# Side chains at a minibinder's interface with an XRE-family regulator

The target is a transcriptional regulator with an XRE-family HTH domain, from Pseudomonadota.

Target sequence: MNIGRAIRLCRTKREASQGAVARQASCSVSYLSMLENNKRDPTLSTLIRVAQALQVPVGLLFFLASEQEDLGPIDEKTAGDLMQSILASLAKPTNATAQTGEQHG

Starting minibinder: SLPRLRARELRAALKAYNEESAYQEPELSRLIYLDMGEDSITATFVQGDKTFSATVPYDPEVDDALEVGRRAFRELFRKIAAAQ

Predicted starting complex, target first:
Amino acid sequence: MNIGRAIRLCRTKREASQGAVARQASCSVSYLSMLENNKRDPTLSTLIRVAQALQVPVGLLFFLASEQEDLGPIDEKTAGDLMQSILASLAKPTNATAQTGEQHG
Amino acid sequence: SLPRLRARELRAALKAYNEESAYQEPELSRLIYLDMGEDSITATFVQGDKTFSATVPYDPEVDDALEVGRRAFRELFRKIAAAQ
Repeated sequence: MNIGRAIRLCRTKREASQGAVARQASCSVSYLSMLENNKRDPTLSTLIRVAQALQVPVGLLFFLASEQEDLGPIDEKTAGDLMQSILASLAKPTNATAQTGEQHG
Repeated sequence: SLPRLRARELRAALKAYNEESAYQEPELSRLIYLDMGEDSITATFVQGDKTFSATVPYDPEVDDALEVGRRAFRELFRKIAAAQ
């Protein structure tokens, strides 16, 4: 599983900086960068705090971290439908969607 | 023991965050989530009327909770695949 990729994907979809997420998760920006680049694995406790800062269920991070070998022969429609539901939920506006001055790109 | 105390704190933190997340993201939180028991970790996925879950033994004296969580999700995906 690629937990670093899952964190980066959620952070990017939330349009949040590493600095903002690290502050909310009570860790350094340097440490969050190492997690996202797979230089270090988090503890589950740290992963829960990162999930809270990203405003996502921690179970979602495990799903997004899943790779082909983890999924096995799951029905492609089932996996695709779940992925689309997740991406749609991450893209919806929240009270925190207003990052002043930023453009979707 | 210290590992068991830390595991009880982690279980409480996960429960509290699962409850907070169900309030903030109710649709996602009902679809896929992680729970801890005293001696186990459970991953759950809900699709329509179907609920899939996998429970993996967890001993805080010897196990890393993140790695047990990874195993729970791998086993969960095997169960989903088998039910296709």

Every structure and binding outcome described here is predicted by computation rather than measured.

## Binder helices 1 and 2

Does L14G improve the fit to the target? No, predicted binding becomes much worse. L14, in binder helix 1, rests against target I48. Glycine makes no lasting contact, and the binder settles in a different position. Losing a hydrophobic side chain and loosening the helix may both contribute.

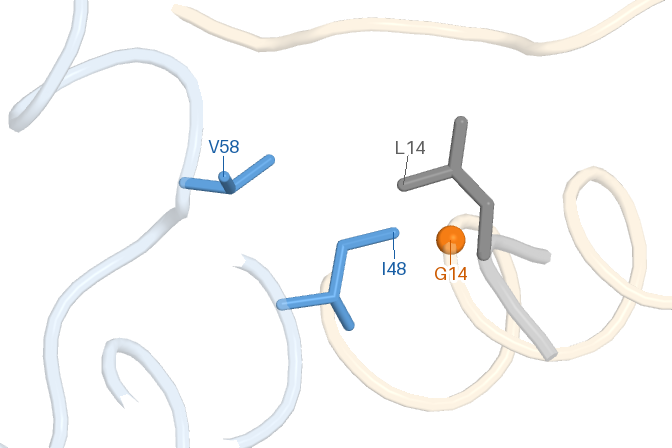
L14G beside target I48 and V58, with the old side chain gray, the new one orange and target residues blue. Each close-up shows one of several predicted models, with close polar atoms joined by dashes; only those that persist from model to model count as bonds in the text.

Would E20S hurt how the binder sticks? Yes, it is predicted to hurt badly. Binder E20, further along helix 1, hydrogen-bonds to target Q52. With serine, the binder cannot be placed reliably. Serine may be too short to reach Q52, though that bond alone hardly explains so large an effect.

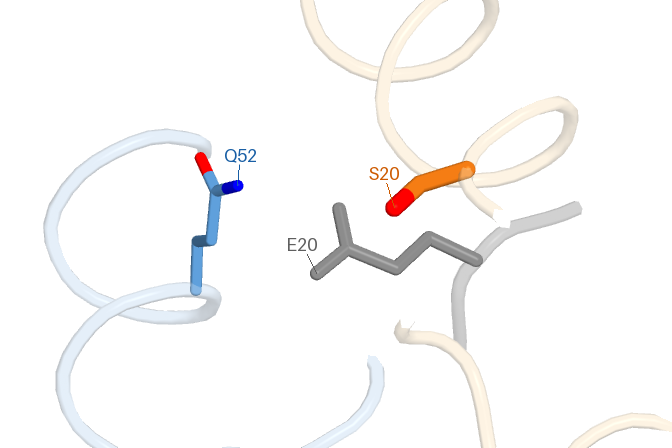
E20S near target Q52, with the variant overlaid on the earlier design's pose.

Is L31G harmful or helpful? Very harmful, according to the prediction. L31, in binder helix 2, meets target L82, whereas the glycine design has no dependable binding arrangement. Glycine offers no side chain to cover that leucine and probably destabilises the helix. The starting sequence remains the best design so far.

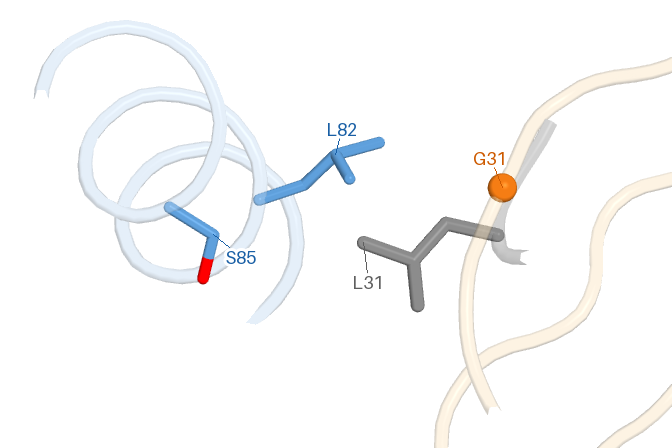
L31G near target L82 and S85, with the variant overlaid on the earlier design's pose.

## Binder helix 3 and the hydrophobic centre

Is R74K an upgrade over the best design so far? No, it is a sideways move in predicted binding, and R74 stays. This arginine in binder helix 3 lies against target D70 and forms a salt bridge with it. Lysine loses the packing but keeps the bridge, which suggests that either positive side chain will serve.

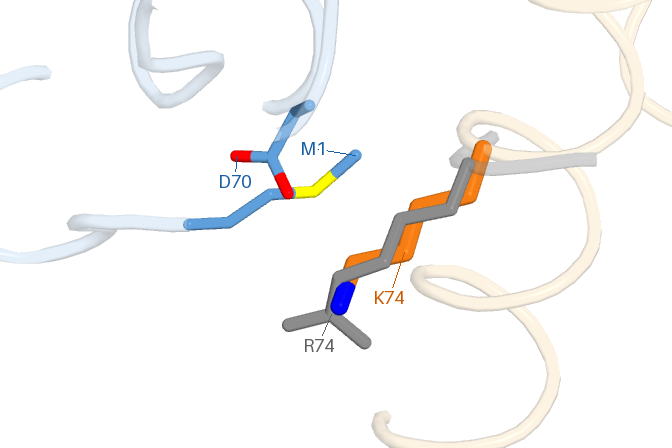
R74K with target M1 and D70.

What effect does F77Y have on binding? A favourable one: predicted binding improves, and Y77 is carried forward. F77, in binder helix 3, nestles among target F63, S66, L71 and I74. Tyrosine preserves these contacts and adds a hydrogen bond to S66. Its hydroxyl probably suits the site because a polar partner sits within an otherwise hydrophobic patch.

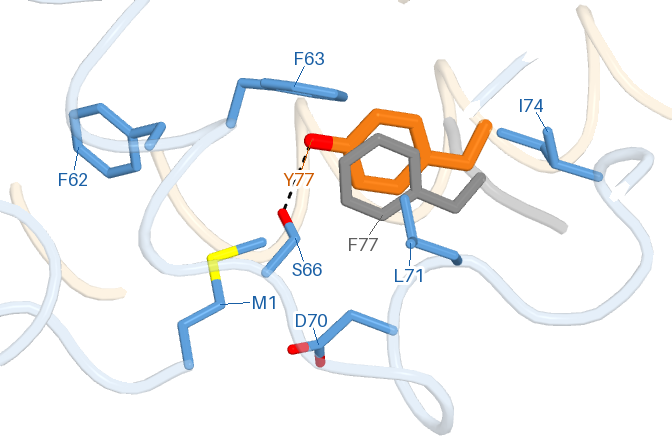
F77Y among target residues including F63, S66, L71 and I74.

If the L66I design were built, would it beat the best design so far? Probably not; it is predicted to fall far short. L66, in binder helix 3, touches target P42 and F62, while isoleucine meets target I3, T43 and L44 instead. Binder L31 and L34 also lose contacts, and binder R70 loses its salt bridge to target D41. Isoleucine branches closer to the backbone, so shape is the likely problem.

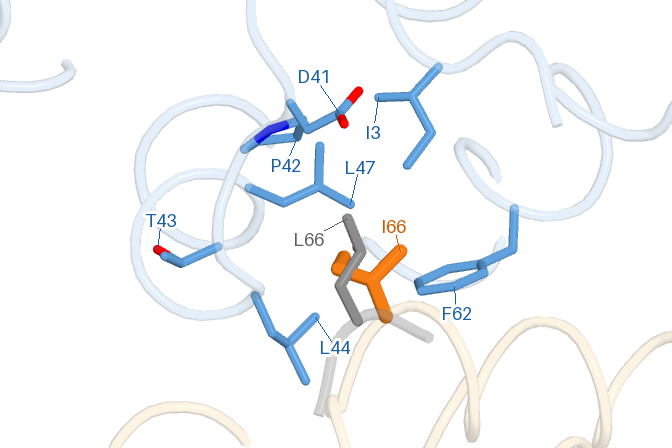
L66I among target residues including I3, P42, T43, L44 and F62.

Does L28V improve complementarity at the interface? No, modelled binding worsens sharply. From binder helix 2, L28 reaches target P57, I86 and S89, but valine touches only target L60. The binder moves, separating its L31 from target L82, its L34 from target L44 and its R70 from target D41. Valine seems too short to span this patch.

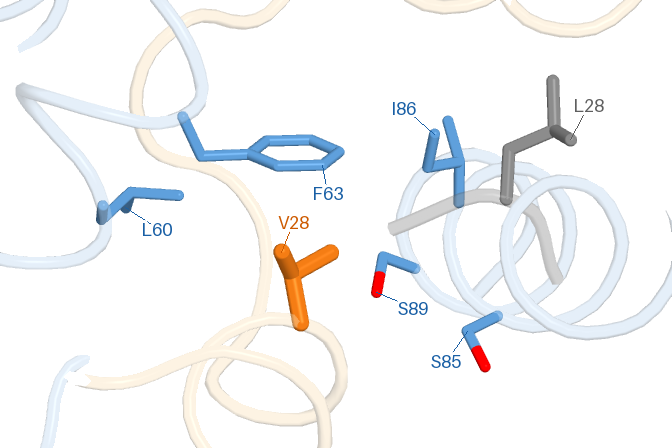
L28V near target L60, F63, S85, I86 and S89, with the old binder overlaid on the new pose.

Would F73Q weaken the binder's hold? Yes, a large loss is predicted. F73, in binder helix 3, covers target G59 and F62, and with glutamine no convincing complex emerges. A glycine leaves room on the target helix for a broad ring, and a flexible polar amide is probably a poor filler for that space.

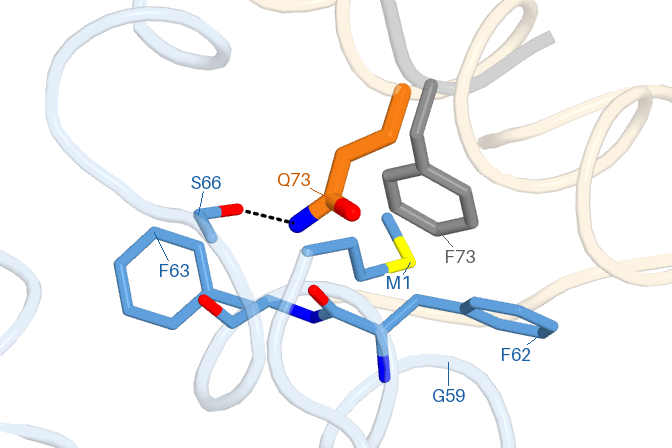
F73Q among target residues including G59, F62 and F63.

Does L34Q help or harm? It appears to harm predicted binding severely. L34, on binder strand 1, contacts target L44 and F62. The glutamine design has no well-defined position on the target. The two side chains are similar in size, so the likely cost is burying an amide among hydrophobic groups that cannot hydrogen-bond to it.

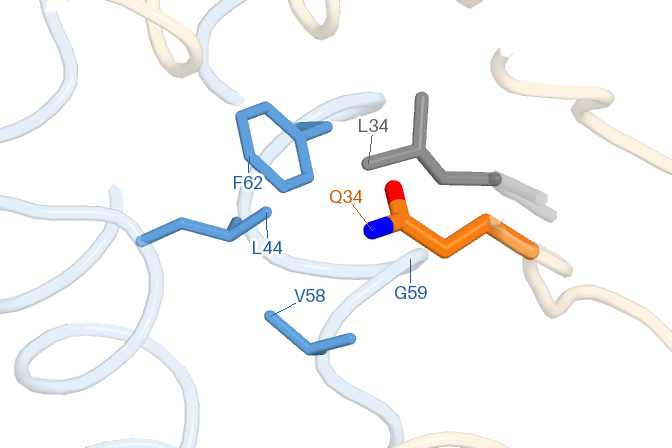
L34Q with target L44, V58, G59 and F62.

Is R70D an upgrade for binding? No, it is a steep predicted downgrade. R70, in binder helix 3, lies along target M1 and F62 and forms a salt bridge with target D41. With aspartate, the binder's placement becomes uncertain. A short, negative side chain would presumably give up the packing and repel D41. The best design so far still carries only F77Y.

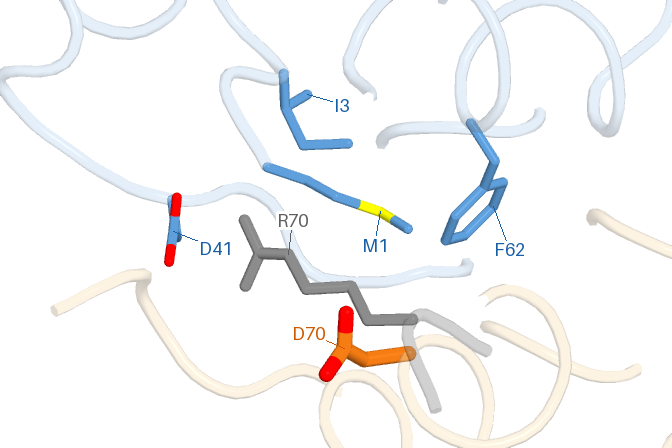
R70D near target M1, I3, D41 and F62, with the variant overlaid on the earlier design's pose.

## The binder's strands

How does Y33A affect binding? Favourably: computed binding improves, and A33 is kept alongside Y77. On binder strand 1, tyrosine and alanine alike only graze target G59, so the contacts do not explain the gain. The large ring is apparently dispensable here.

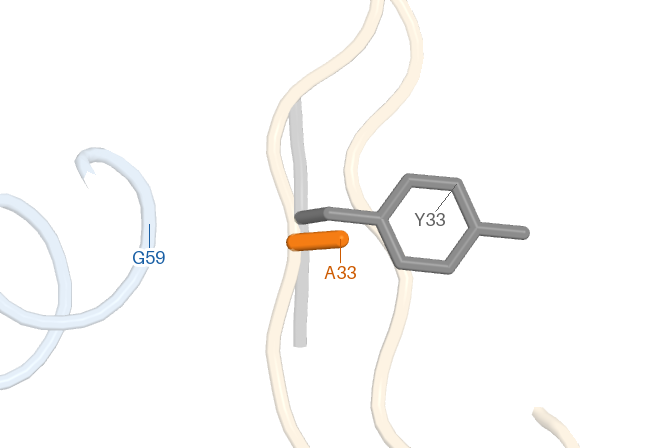
Y33A beside target G59.

Assuming the F45L design were made, would it outperform the best design so far? Most likely, yes: it is predicted to bind better, and L45 joins A33 and Y77. F45, on binder strand 2, touches target L82, while leucine also reaches target F63. Binder L31 and I32 gain contact with target I86, and binder Q47 with target L82. The smaller hydrophobic side chain may let its neighbours settle closer to the target.

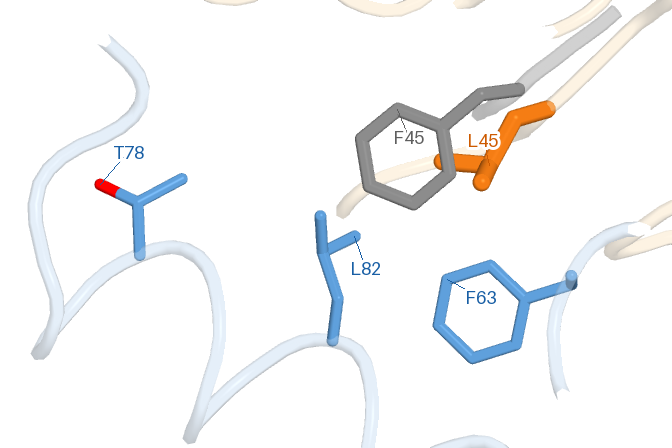
F45L with target F63, T78 and L82.

## Helix contacts across the interface

Does A81K make the two surfaces fit better? No, predicted binding worsens, and A81 stays. Near the end of binder helix 3, alanine tucks against target loop residues P73 and I74. Lysine keeps only P73, and binder Q84 loses its hydrogen bond to that residue's backbone. Binder L31 and Q47 lose contacts too, suggesting that the long side chain prevents a close approach.

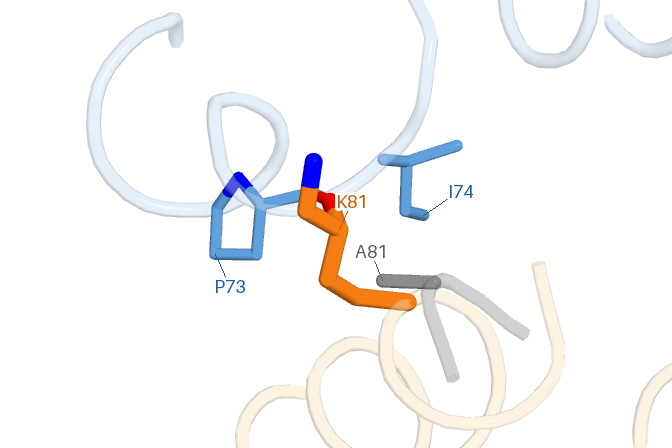
A81K beside target P73 and I74.

Would L28P hurt the binder's grip? Yes, it is expected to hurt greatly. In the best design so far, binder L28 sits among target P57, L60, I86, S89 and L90. Proline holds no consistent contact and the binder is displaced, with its L10 leaving target L44 and S45 and its L14 leaving target I48. Like valine, proline probably lacks the reach, and it may also distort helix 2.

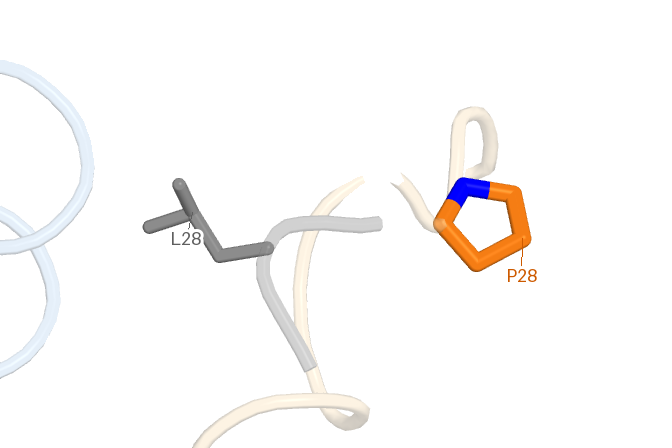
L28P with the old binder overlaid on the new pose and no target residue near enough to draw.

Is Y77P helpful or harmful? Strongly harmful, by prediction. Binder Y77 fills the site formed by target F63, S66, L71 and I74, whereas proline merely brushes I74. The hydrogen bond to S66 disappears, as do the salt bridge from binder R74 to target D70 and the contact of binder A81 with target P73. Proline removes the aromatic ring and, lacking a backbone NH, may bend helix 3.

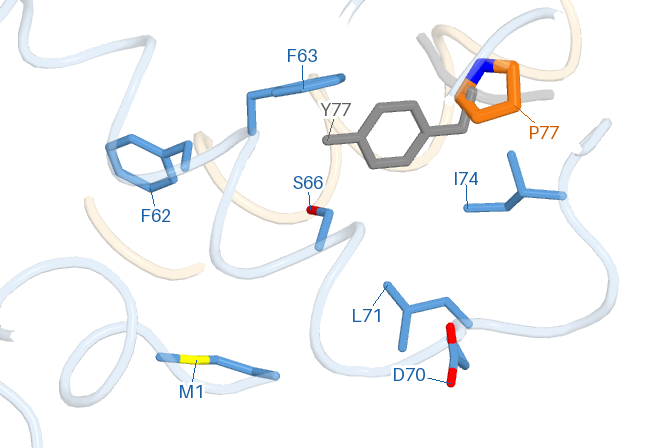
Y77P among target residues including F63, S66, D70, L71 and I74.

Is Y17W a step up from the best design so far? No, predicted binding takes a large step down. Y17, in binder helix 1, contacts target I48, A51, Q52, V56 and V58, and hydrogen-bonds to the backbone of A51 and V56. Tryptophan touches target Q52, V56 and P57 without those bonds, and binder L14 and L28 also lose some contact. The bulkier ring probably cannot put a polar group where tyrosine places its hydroxyl.

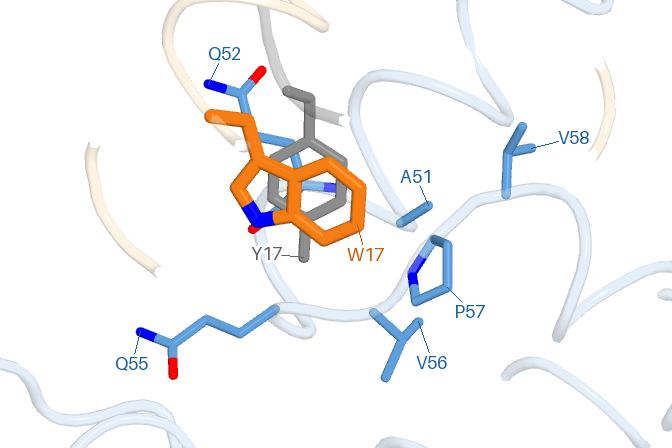
Y17W near target residues including A51, Q52, V56 and P57, with the old binder overlaid on the new pose.

If built, would the A81M design bind better than the best design so far? Probably not; it is predicted to trail far behind, so alanine stays. Binder A81 fits against target P73 and I74, but methionine finds no stable contact, and binder L28, L31 and Q47 part from target L90, I86 and L82, respectively. Since lysine also does worse here, size is a likelier cause than charge.

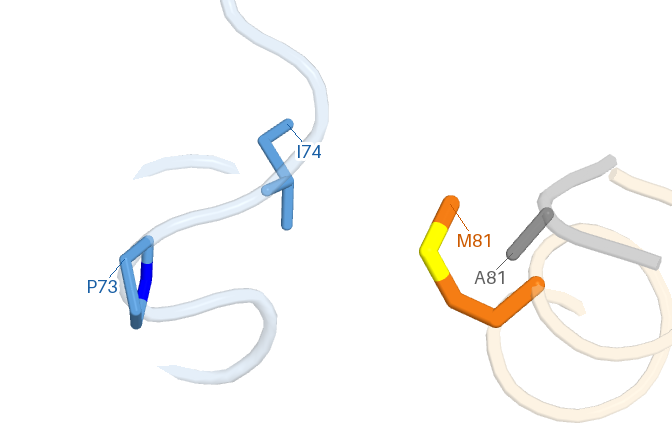
A81M beside target P73 and I74.

## The whole interface

The best design overall carries Y33A, F45L and F77Y. Its predicted binding is far better than that of the start, and its interface is modelled with confidence.

Its sequence: SLPRLRARELRAALKAYNEESAYQEPELSRLIALDMGEDSITATLVQGDKTFSATVPYDPEVDDALEVGRRAFRELYRKIAAAQ

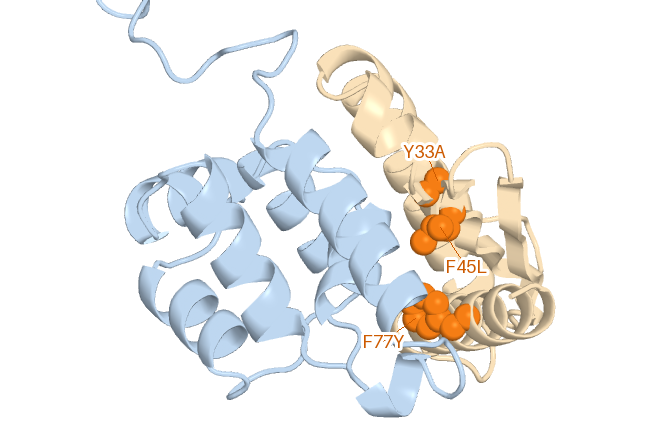
The final complex, with the target pale blue, the binder pale orange and the side chains changed by Y33A, F45L and F77Y as orange spheres.

## What this target wants from a binder

The predictions favour a closely fitted hydrophobic centre. Binder L34, L66 and F73 gather around target F62, binder L28, L31 and L45 cover the target helix bearing L82 and I86, and binder L14 covers target I48. Shape counts: leucine is preferred to valine at binder position 28, to phenylalanine at 45 and to isoleucine at 66.

Around that centre, they favour polar groups with specific partners: binder Y17 for the backbone of target A51 and V56, binder Y77 for target S66, binder E20 for target Q52 and binder R70 for target D41. Either arginine or lysine at binder position 74 pairs with target D70. Alanine does best among the residues tried at binder positions 33 and 81.

On the binder, the predictions argue against glycine or proline at the helical contacts tested, glutamine in the hydrophobic centre, tryptophan at 17, a negative charge at 70 and long side chains at 81.